How do you cover a greasy helical patch that is bordered by long, positively charged side chains? That was the problem posed by this site on the MPN domain of the Yersinia pestis bv. Antiqua UPF0758 protein YPA_3493, and the binder facing it was a nanobody. All structures and binding changes here were computed, and none was checked by experiment.

Target sequence: VLLNPGITQKFLQNILSHREREIFLVVFLDNQHRVIRHEEMFTGTISSVEVHPREIVREALKVNAAALILAHNHPSGKAEPSQADRLITTQVIKACSLLDIRVLDHLVVGRGECVSFAERGWL

Starting nanobody: QWQLVESGGGLVQAGGSLRLSCTASGFTLSDHFTGWYRQTAGNEREWVAFILDDGFAGYADSVKGRFTISRDNAKNTVYLQMNSLKPEDTAVYYCAALDVTRDILSWGQGTPVTVSS

In silico complex, binder last:
């Protein structure tokens, strides 16, 4: 799958914007930022999802990923990230940095809107 | 008090082998991401190998096929078996444990490895 910022965001919005529970999805990328694959790794409630960085790291290593894009939806429709979203993002970045795996962005998908951590300067 | 203590470093001829050990006290290694890093003078530390709590192991390309990481939970110890050593492997080797929940990265003091040509 070809990586392009606009195409990636629209792809993730199509997968996630209609979902009725929080879904945490990871896109695994190679050294040239080509998509290896994506996976819906965690499913939660209407307002929360429990994310486990070791599962993300495990899968990244199994597919030999060099970079990741994180994404999740808010069933409420509001894309503004929570404090918990920011904390888990920091935790994933720290775990991945020990292994030279870069987290390029975290996209929060609402209905008709999307927030990028990278555009906010939070990465 | 949380401590990581490395041992097993030394001088070895190219083509030889060493086994490094890292024993933790004050916390349980299997609850953490654990790994080995190395550092040469004037450079940043680079990762070498890691092991997760379920035993999954990963390796830097430069050491794949030559190094093996393992863990003995009863001894709270992680090992790095280094085979087919090259002069490029000369470095100070550090054991590290990451507590993702508390954002704590613990390091050992390092064990020097010198590989002579």
């Amino acid at each position: 799958v070809l990586l392009n910022p606009g195409i990636t965001q629209k792809f993730l919005q199509n997968i996630l914007s209609h979902r009725e529970r929080e879904i945490f999805l990871v896109v695994f990328l190679d050294n040239q930022h080509r998509v290896i694959r994506h996976e819906e790794m965690f499913t939660g409630t209407i307002s929360s999802v429990e994310v486990h960085p070791r599962e993300i790291v495990r899968e990244a290593l199994k597919v030999n990923a060099a970079a990741l894009i994180l994404a999740h939806n808010h069933p409420s429709g509001k894309a503004e990230p929570s404090q918990a979203d920011r904390l888990i993002t920091t935790q994933v970045i720290k775990a991945c940095s020990l292994l030279d795996i870069r987290v390029l962005d975290h996209l929060v998908v609402g209905r008709g809107e999307c927030v990028s951590f990278a555009e906010r300067g939070w990465l | 008090q949380w401590q990581l203590v490395e041992s097993g470093g030394g001088l070895v001829q190219a083509g030889g082998s060493l086994r490094l050990s890292c024993t933790a006290s004050g916390f349980t290694l299997s609850d953490h991401f654990t790994g080995w890093y190395r550092q040469t003078a004037g450079n940043e530390r680079e990762w070498v190998a890691f092991i997760l709590d379920d035993g999954f192991a990963g390796y830097a390309d430069s050491v794949k096929g030559r190094f093996t990481i393992s863990r003995d939970n009863a001894k709270n110890t992680v090992y790095l078996q280094m085979n087919s050593l090259k002069p490029e492997d000369t470095a100070v080797y550090y054991c590290a444990a990451l507590d993702v929940t508390r954002d704590i990265l613990s390091w050992g003091q390092g064990t020097p490895v010198t590989v002579s040509s």

Numbering runs sequentially along each chain, with no antibody scheme. Initially, the binder's Y37, W47 and F50 covered the patch around target L98, L99 and L61. Its CDR2 aspartates D53 and D54 paired with target R54 and R58, while CDR3 reached target P53, K94 and L98.

Round 1 tried G58A in CDR2, which was predicted to bind far more tightly than the starting design. Glycine had made no lasting contact, whereas alanine rested against target L61, which binder F50 stopped touching. The methyl may have filled a small hydrophobic gap or steadied the backbone. This became the current lead.

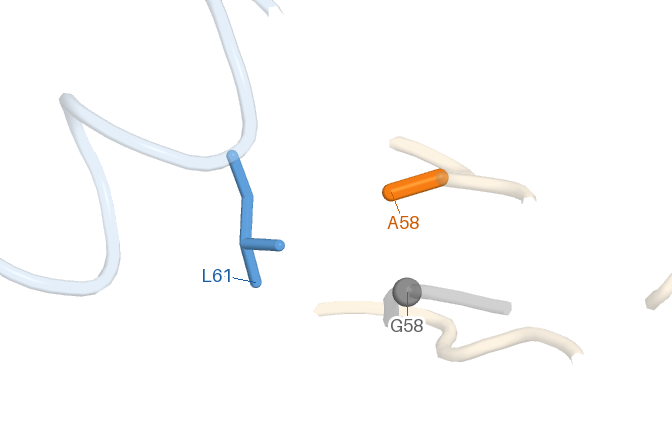
G58A beside target L61, with the old residue in gray, the new one in orange and the target in blue. These views use one predicted model apiece and draw its polar contacts as dashes; the text counts only contacts that most of the models share.

Round 2 combined L52Y and V100Q, and the variant was expected to bind worse. Y52 hydrogen-bonded to the backbone of target R54 and R58, but Q100 lost valine's contact with target P53. The binder shifted, separating its F33 from target V57 and its D53 from target R58. The new contacts apparently did not compensate, and neither mutation was kept.

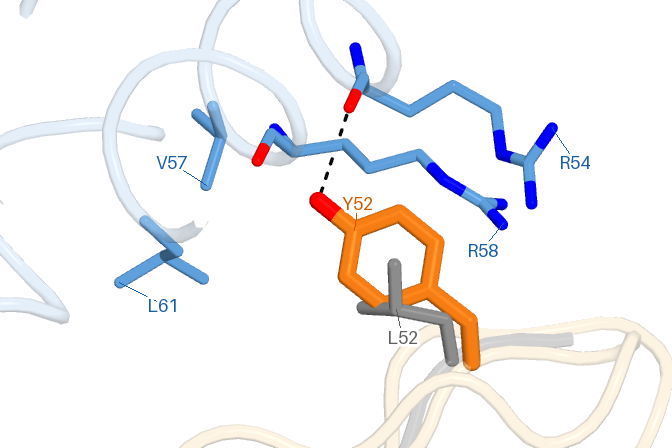
L52Y near target R54, V57, R58 and L61, with the old binder superimposed on the new pose.

Round 3 paired F56D with A58Y, and the computed verdict was destabilizing for binding. F56 had leaned on target K62, while aspartate found no steady partner. Y58 reached target L61 and K62, but binder D54 lost its salt bridge to that lysine. Either mutation could have been responsible, and both were dropped.

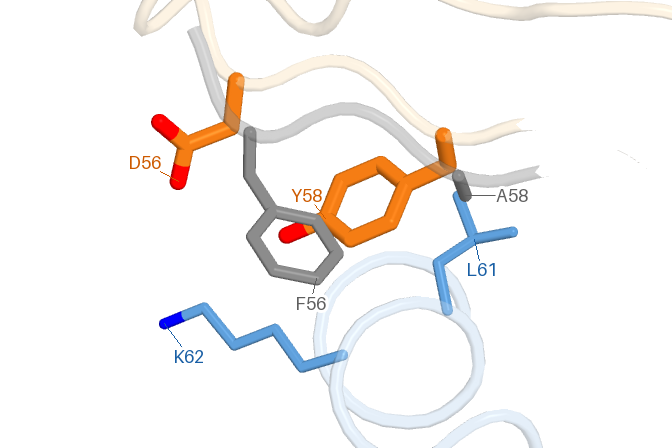
A58Y and F56D with target L61 and K62.

Round 4 put D103L and L105E into CDR3, giving tighter predicted binding than the current lead. The salt bridge to target K94 passed from position 103 to 105, which gave up its contact with target L98. Meanwhile L103 lay along target T90, Q91 and K94. Polar side chains have carbon stems too, and the swap plausibly covered these while preserving the charge pair. Both mutations were carried forward.

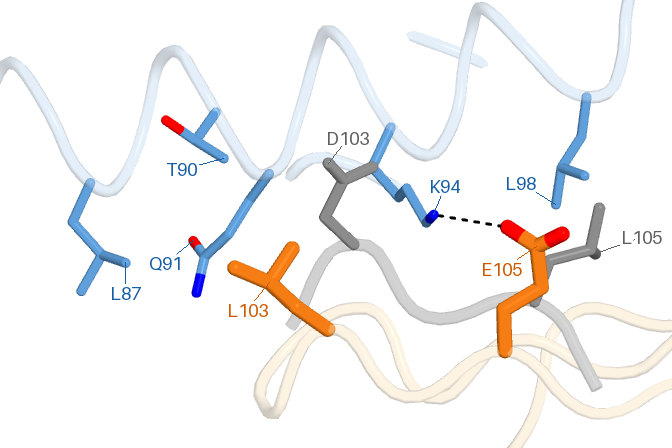
D103L and L105E near target T90, Q91, K94 and L98, with the old binder superimposed on the new pose.

Round 5 tested L52Q with E105Q, which was expected to bind far worse and was discarded. L52 had touched target R58, and a neutral glutamine could not reproduce the salt bridge from E105 to target K94. No reliable complex emerged, so blaming either loss is only an inference.

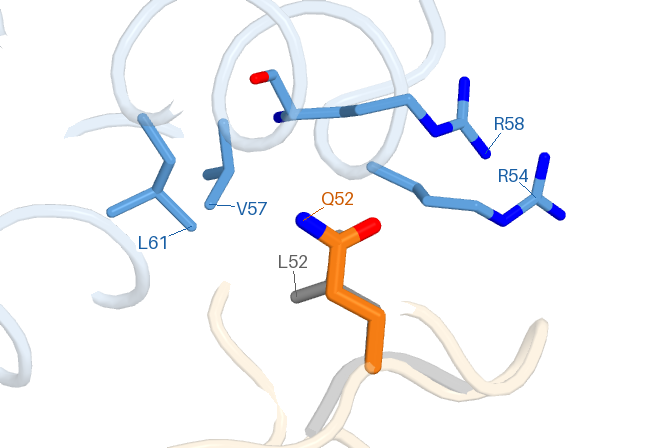
L52Q overlaid on the earlier pose, near target R54, V57, R58 and L61.

Round 6 brought F33Y and F56L, modelled as strongly destabilizing for binding. In CDR1, Y33 kept the ring's contacts with target R54 and A95 and added a hydrogen bond to that arginine's backbone. L56 reached only target R58, where phenylalanine had also covered L61 and K62. That reduced coverage looked like the likelier cost, and the pair was dropped.

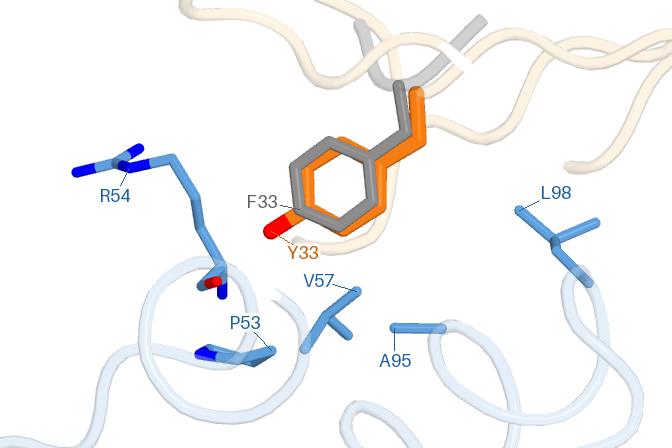
F33Y among target P53, R54, V57, A95 and L98.

Round 7 combined F33Y with T101R and was predicted to bind more tightly than the current lead. Y33 again hydrogen-bonded to the backbone of target R54, while R101 simply preserved threonine's main-chain hydrogen bond to target Q91. Binder L52 gained contact with target R54, and binder W47 left target D100. Both mutations were kept, though neither can be credited alone. The comparison did point toward F56L as the previous round's liability.

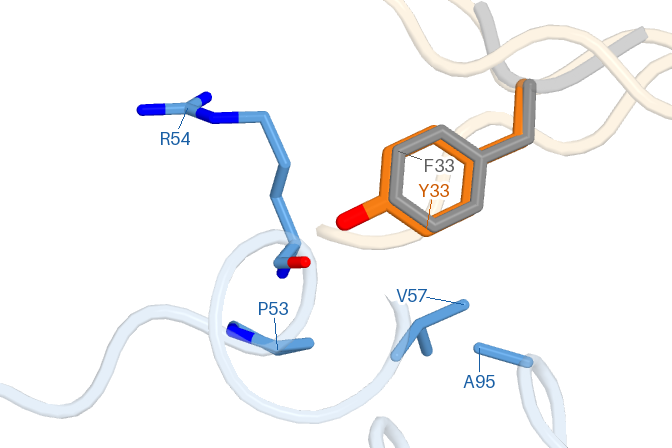
F33Y with target P53, R54, V57 and A95.

Round 8 tried F56D and V100Y, with far worse binding expected. F56 had spanned target R58, L61 and K62, and V100 had sat against target P53 and Q91. The variant could not be placed with confidence, leaving its contacts unknown, and the current lead stood.

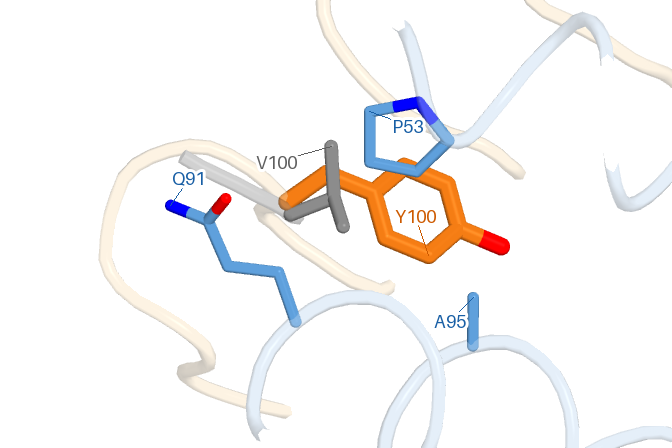
V100Y overlaid on the earlier pose, near target P53, Q91 and A95.

Round 9 paired F56W with L103N, and the prediction was roughly neutral for binding. Tryptophan covered the same target residues as phenylalanine. N103 retained target K94 but lost T90 and Q91, and binder L52 slipped off target V57. A larger aromatic seemed acceptable at 56, although a gain there could have masked a loss at 103. Neither was adopted.

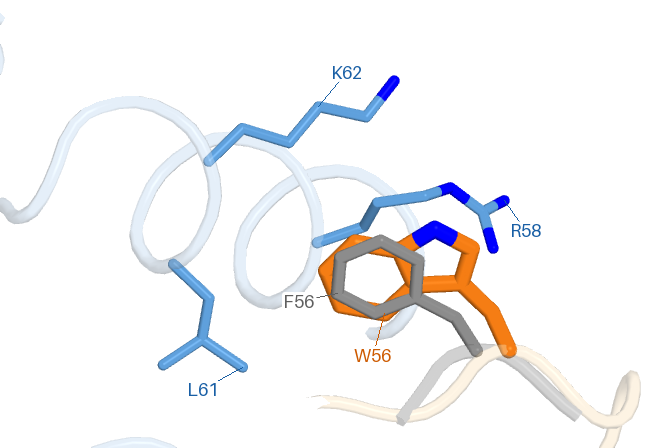
F56W against target R58, L61 and K62.

Round 10 made A58Y alone, predicted to bind far less tightly than the current lead. Tyrosine still touched target L61 and even hydrogen-bonded to target R58. However, binder F56 lost target L61 and K62, and binder L52 lost target R58. The big ring probably crowded out its neighbours, so an extra hydrogen bond came at a high price. Alanine stayed.

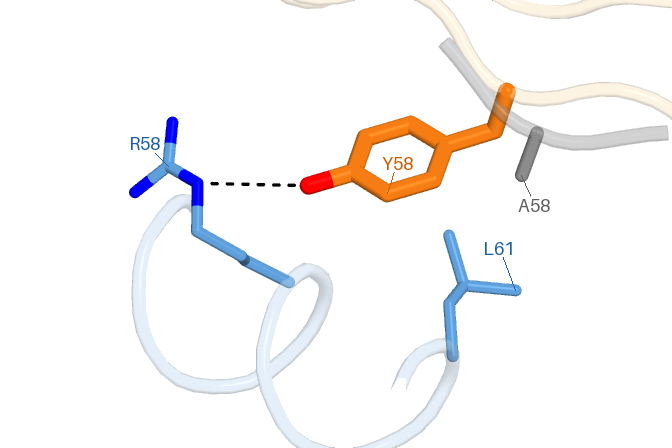
A58Y beside target R58 and L61.

Round 11 combined F50G with F56W, a variant expected to bind far worse. It gave no trustworthy pose and was set aside. Glycine removed the ring that had covered target L98 and L99, and since tryptophan had appeared tolerable in round 9, F50G was the stronger suspect.

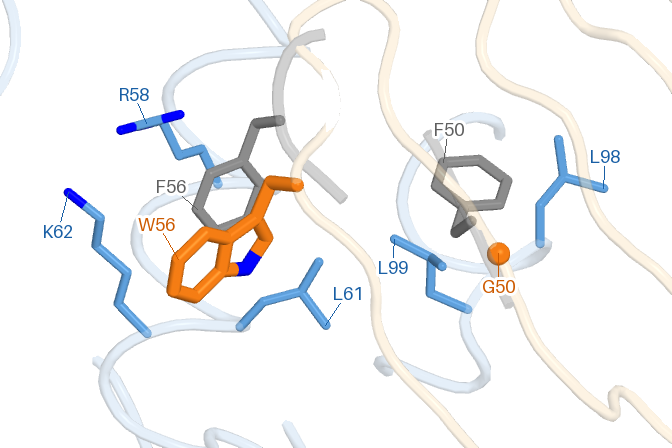
F56W and F50G with target R58, L61, K62, L98 and L99.

Round 12 tested L52I, computed to be strongly destabilizing for binding. Leucine had reached target R54, V57 and R58, but isoleucine touched only R58, and binder D54 no longer nestled against target R54. These isomers are similarly hydrophobic, which suggests that shape mattered, as isoleucine branches closer to the backbone. Leucine was retained.

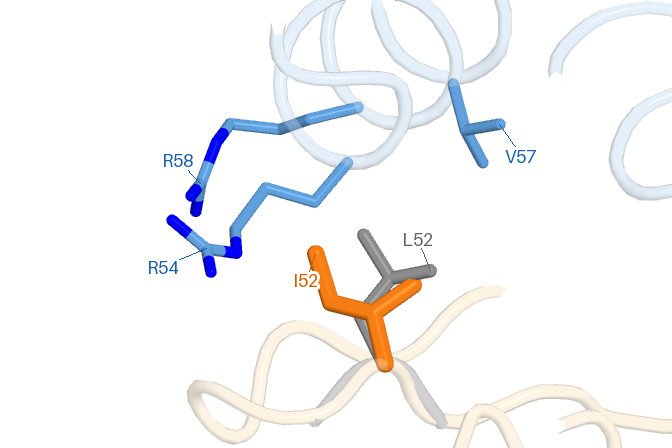
L52I beside target R54, V57 and R58.

Round 13 introduced L98W and V100Y, and predicted binding was far weaker than for the current lead. The binder's L98 had fitted against target K94, A95 and L98, near where its V100 met target P53. The aromatic rings may have been too bulky, but there was no dependable pose to show it. Both were rejected.

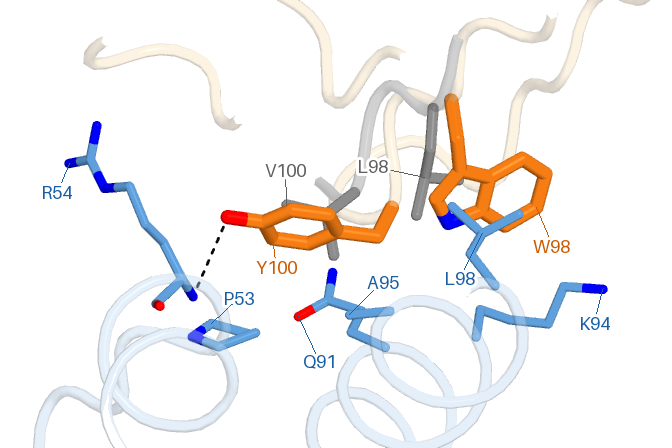
L98W and V100Y near target P53, Q91, K94, A95 and L98.

Round 14 tried H32N with L103A, which was expected to bind worse. Position 32 had no consistent target contact before or after. A103 kept only target K94, losing T90 and Q91, and binder V100 also lost target Q91. The shortened side chain offered the more direct explanation, though an indirect effect of H32N remained possible. Neither was kept.

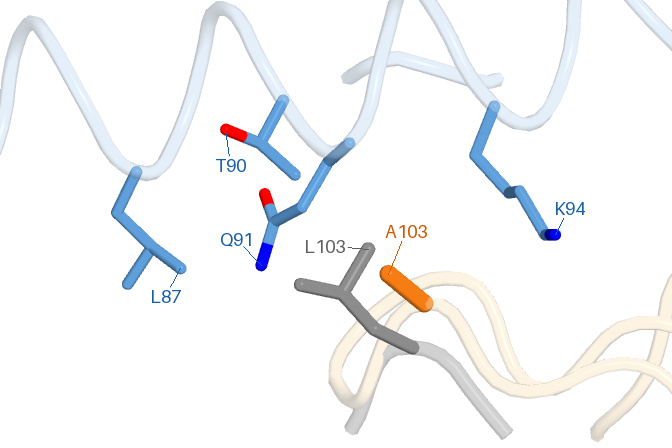
L103A near target L87, T90, Q91 and K94.

Round 15 isolated F56D, which was modelled as strongly destabilizing for binding and dropped. The ring had lain across target R58, L61 and K62, and with aspartate no convincing complex was found. An acid looks attractive beside arginine and lysine, but their carbon stems and the leucine apparently called for a broad nonpolar face. The contacts did not explain why round 3, on an earlier lead, had suffered less.

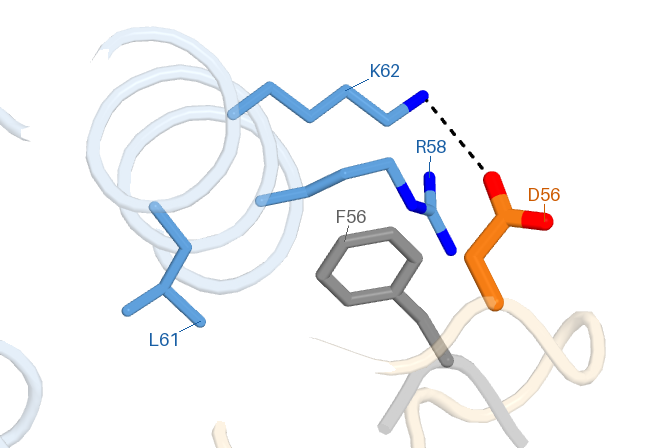
F56D with target R58, L61 and K62.

Round 16 paired D54Y with L103D, predicted to bind much less tightly than the current lead. This removed both the carboxylate that bridged target R54 and R58 and the leucine lying along target T90, Q91 and K94. The new pose was too uncertain to apportion blame, and nothing was carried forward.

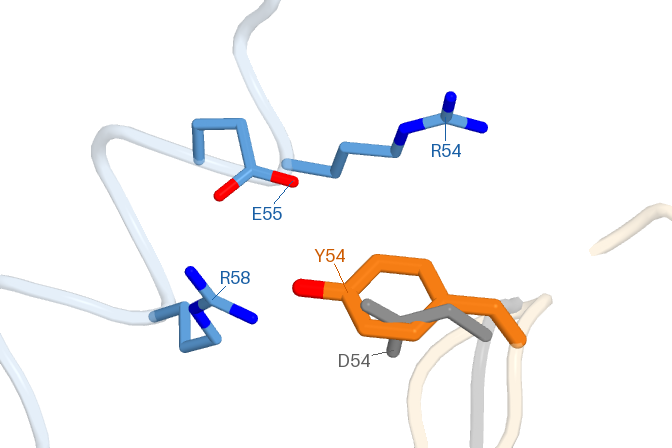
D54Y near target R54, E55 and R58.

Round 17 made V100T, with far worse binding expected. Threonine lost valine's contact with target P53 and only grazed target Q91. The backbone hydrogen bond from binder R101 to target Q91 also disappeared, as did the contact between binder L52 and target V57. Threonine is nearly valine's size, so trading a methyl for a hydroxyl probably made this spot too polar. Valine stayed.

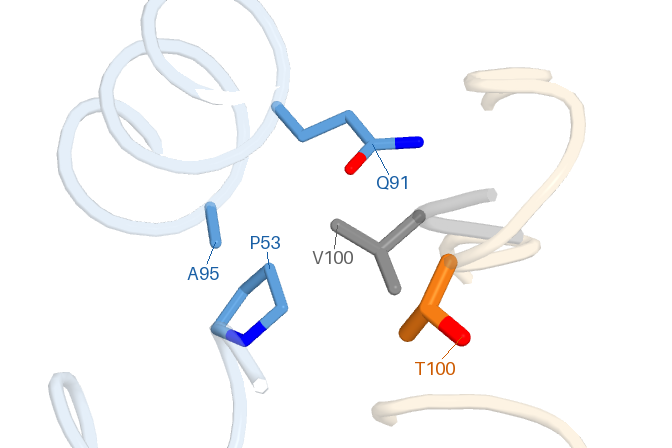
V100T beside target P53, Q91 and A95.

Round 18 combined F56E and A58M, and the computed verdict was strongly destabilizing for binding. Both original residues had touched target L61, and the variant had no reliable placement. Losing the ring and enlarging its neighbour echoed rounds 15 and 10, so either could have contributed. The pair was discarded.

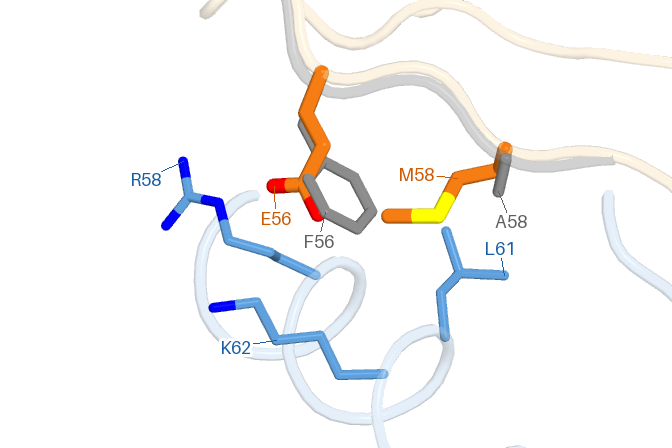
F56E and A58M overlaid on the earlier pose, near target R58, L61 and K62.

The best design overall was the one from round 7, carrying F33Y, G58A, T101R, D103L and L105E. It had a confidently modelled interface and was predicted to bind far better than the starting nanobody.

Final sequence: QWQLVESGGGLVQAGGSLRLSCTASGFTLSDHYTGWYRQTAGNEREWVAFILDDGFAAYADSVKGRFTISRDNAKNTVYLQMNSLKPEDTAVYYCAALDVRRLIESWGQGTPVTVSS

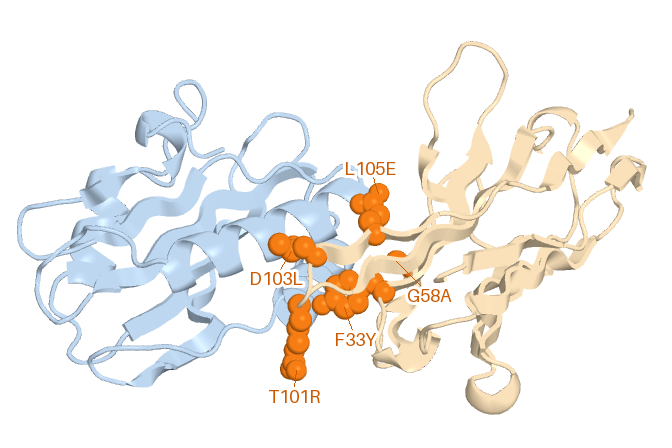
The final complex, with the target in pale blue, the binder in pale orange and the side chains that differ from the start as orange spheres.

Taken together, the predictions favored closely fitted nonpolar side chains with acids at the rim. In the binder's CDR2, that meant leucine at 52, an aromatic at 56 and a small alanine at 58 against target L61. Binder Y37, W47 and F50 covered target L98 and L99, while binder Y33, adopted together with R101, reached the backbone of target R54. In CDR3, the favored set was leucine at 98, valine at 100 and leucine at 103, although asparagine at 103 broke even alongside F56W. Charge pairing came from binder D53 and D54 at the target's arginines, and from binder E105 at target K94.

The predictions argued most clearly against an acid at binder position 56, a bulky ring at 58, and the seemingly conservative L52I and V100T. Paired mutations also cautioned against stripping the ring from 50, removing the acid at 54 or putting large aromatics at 98 and 100.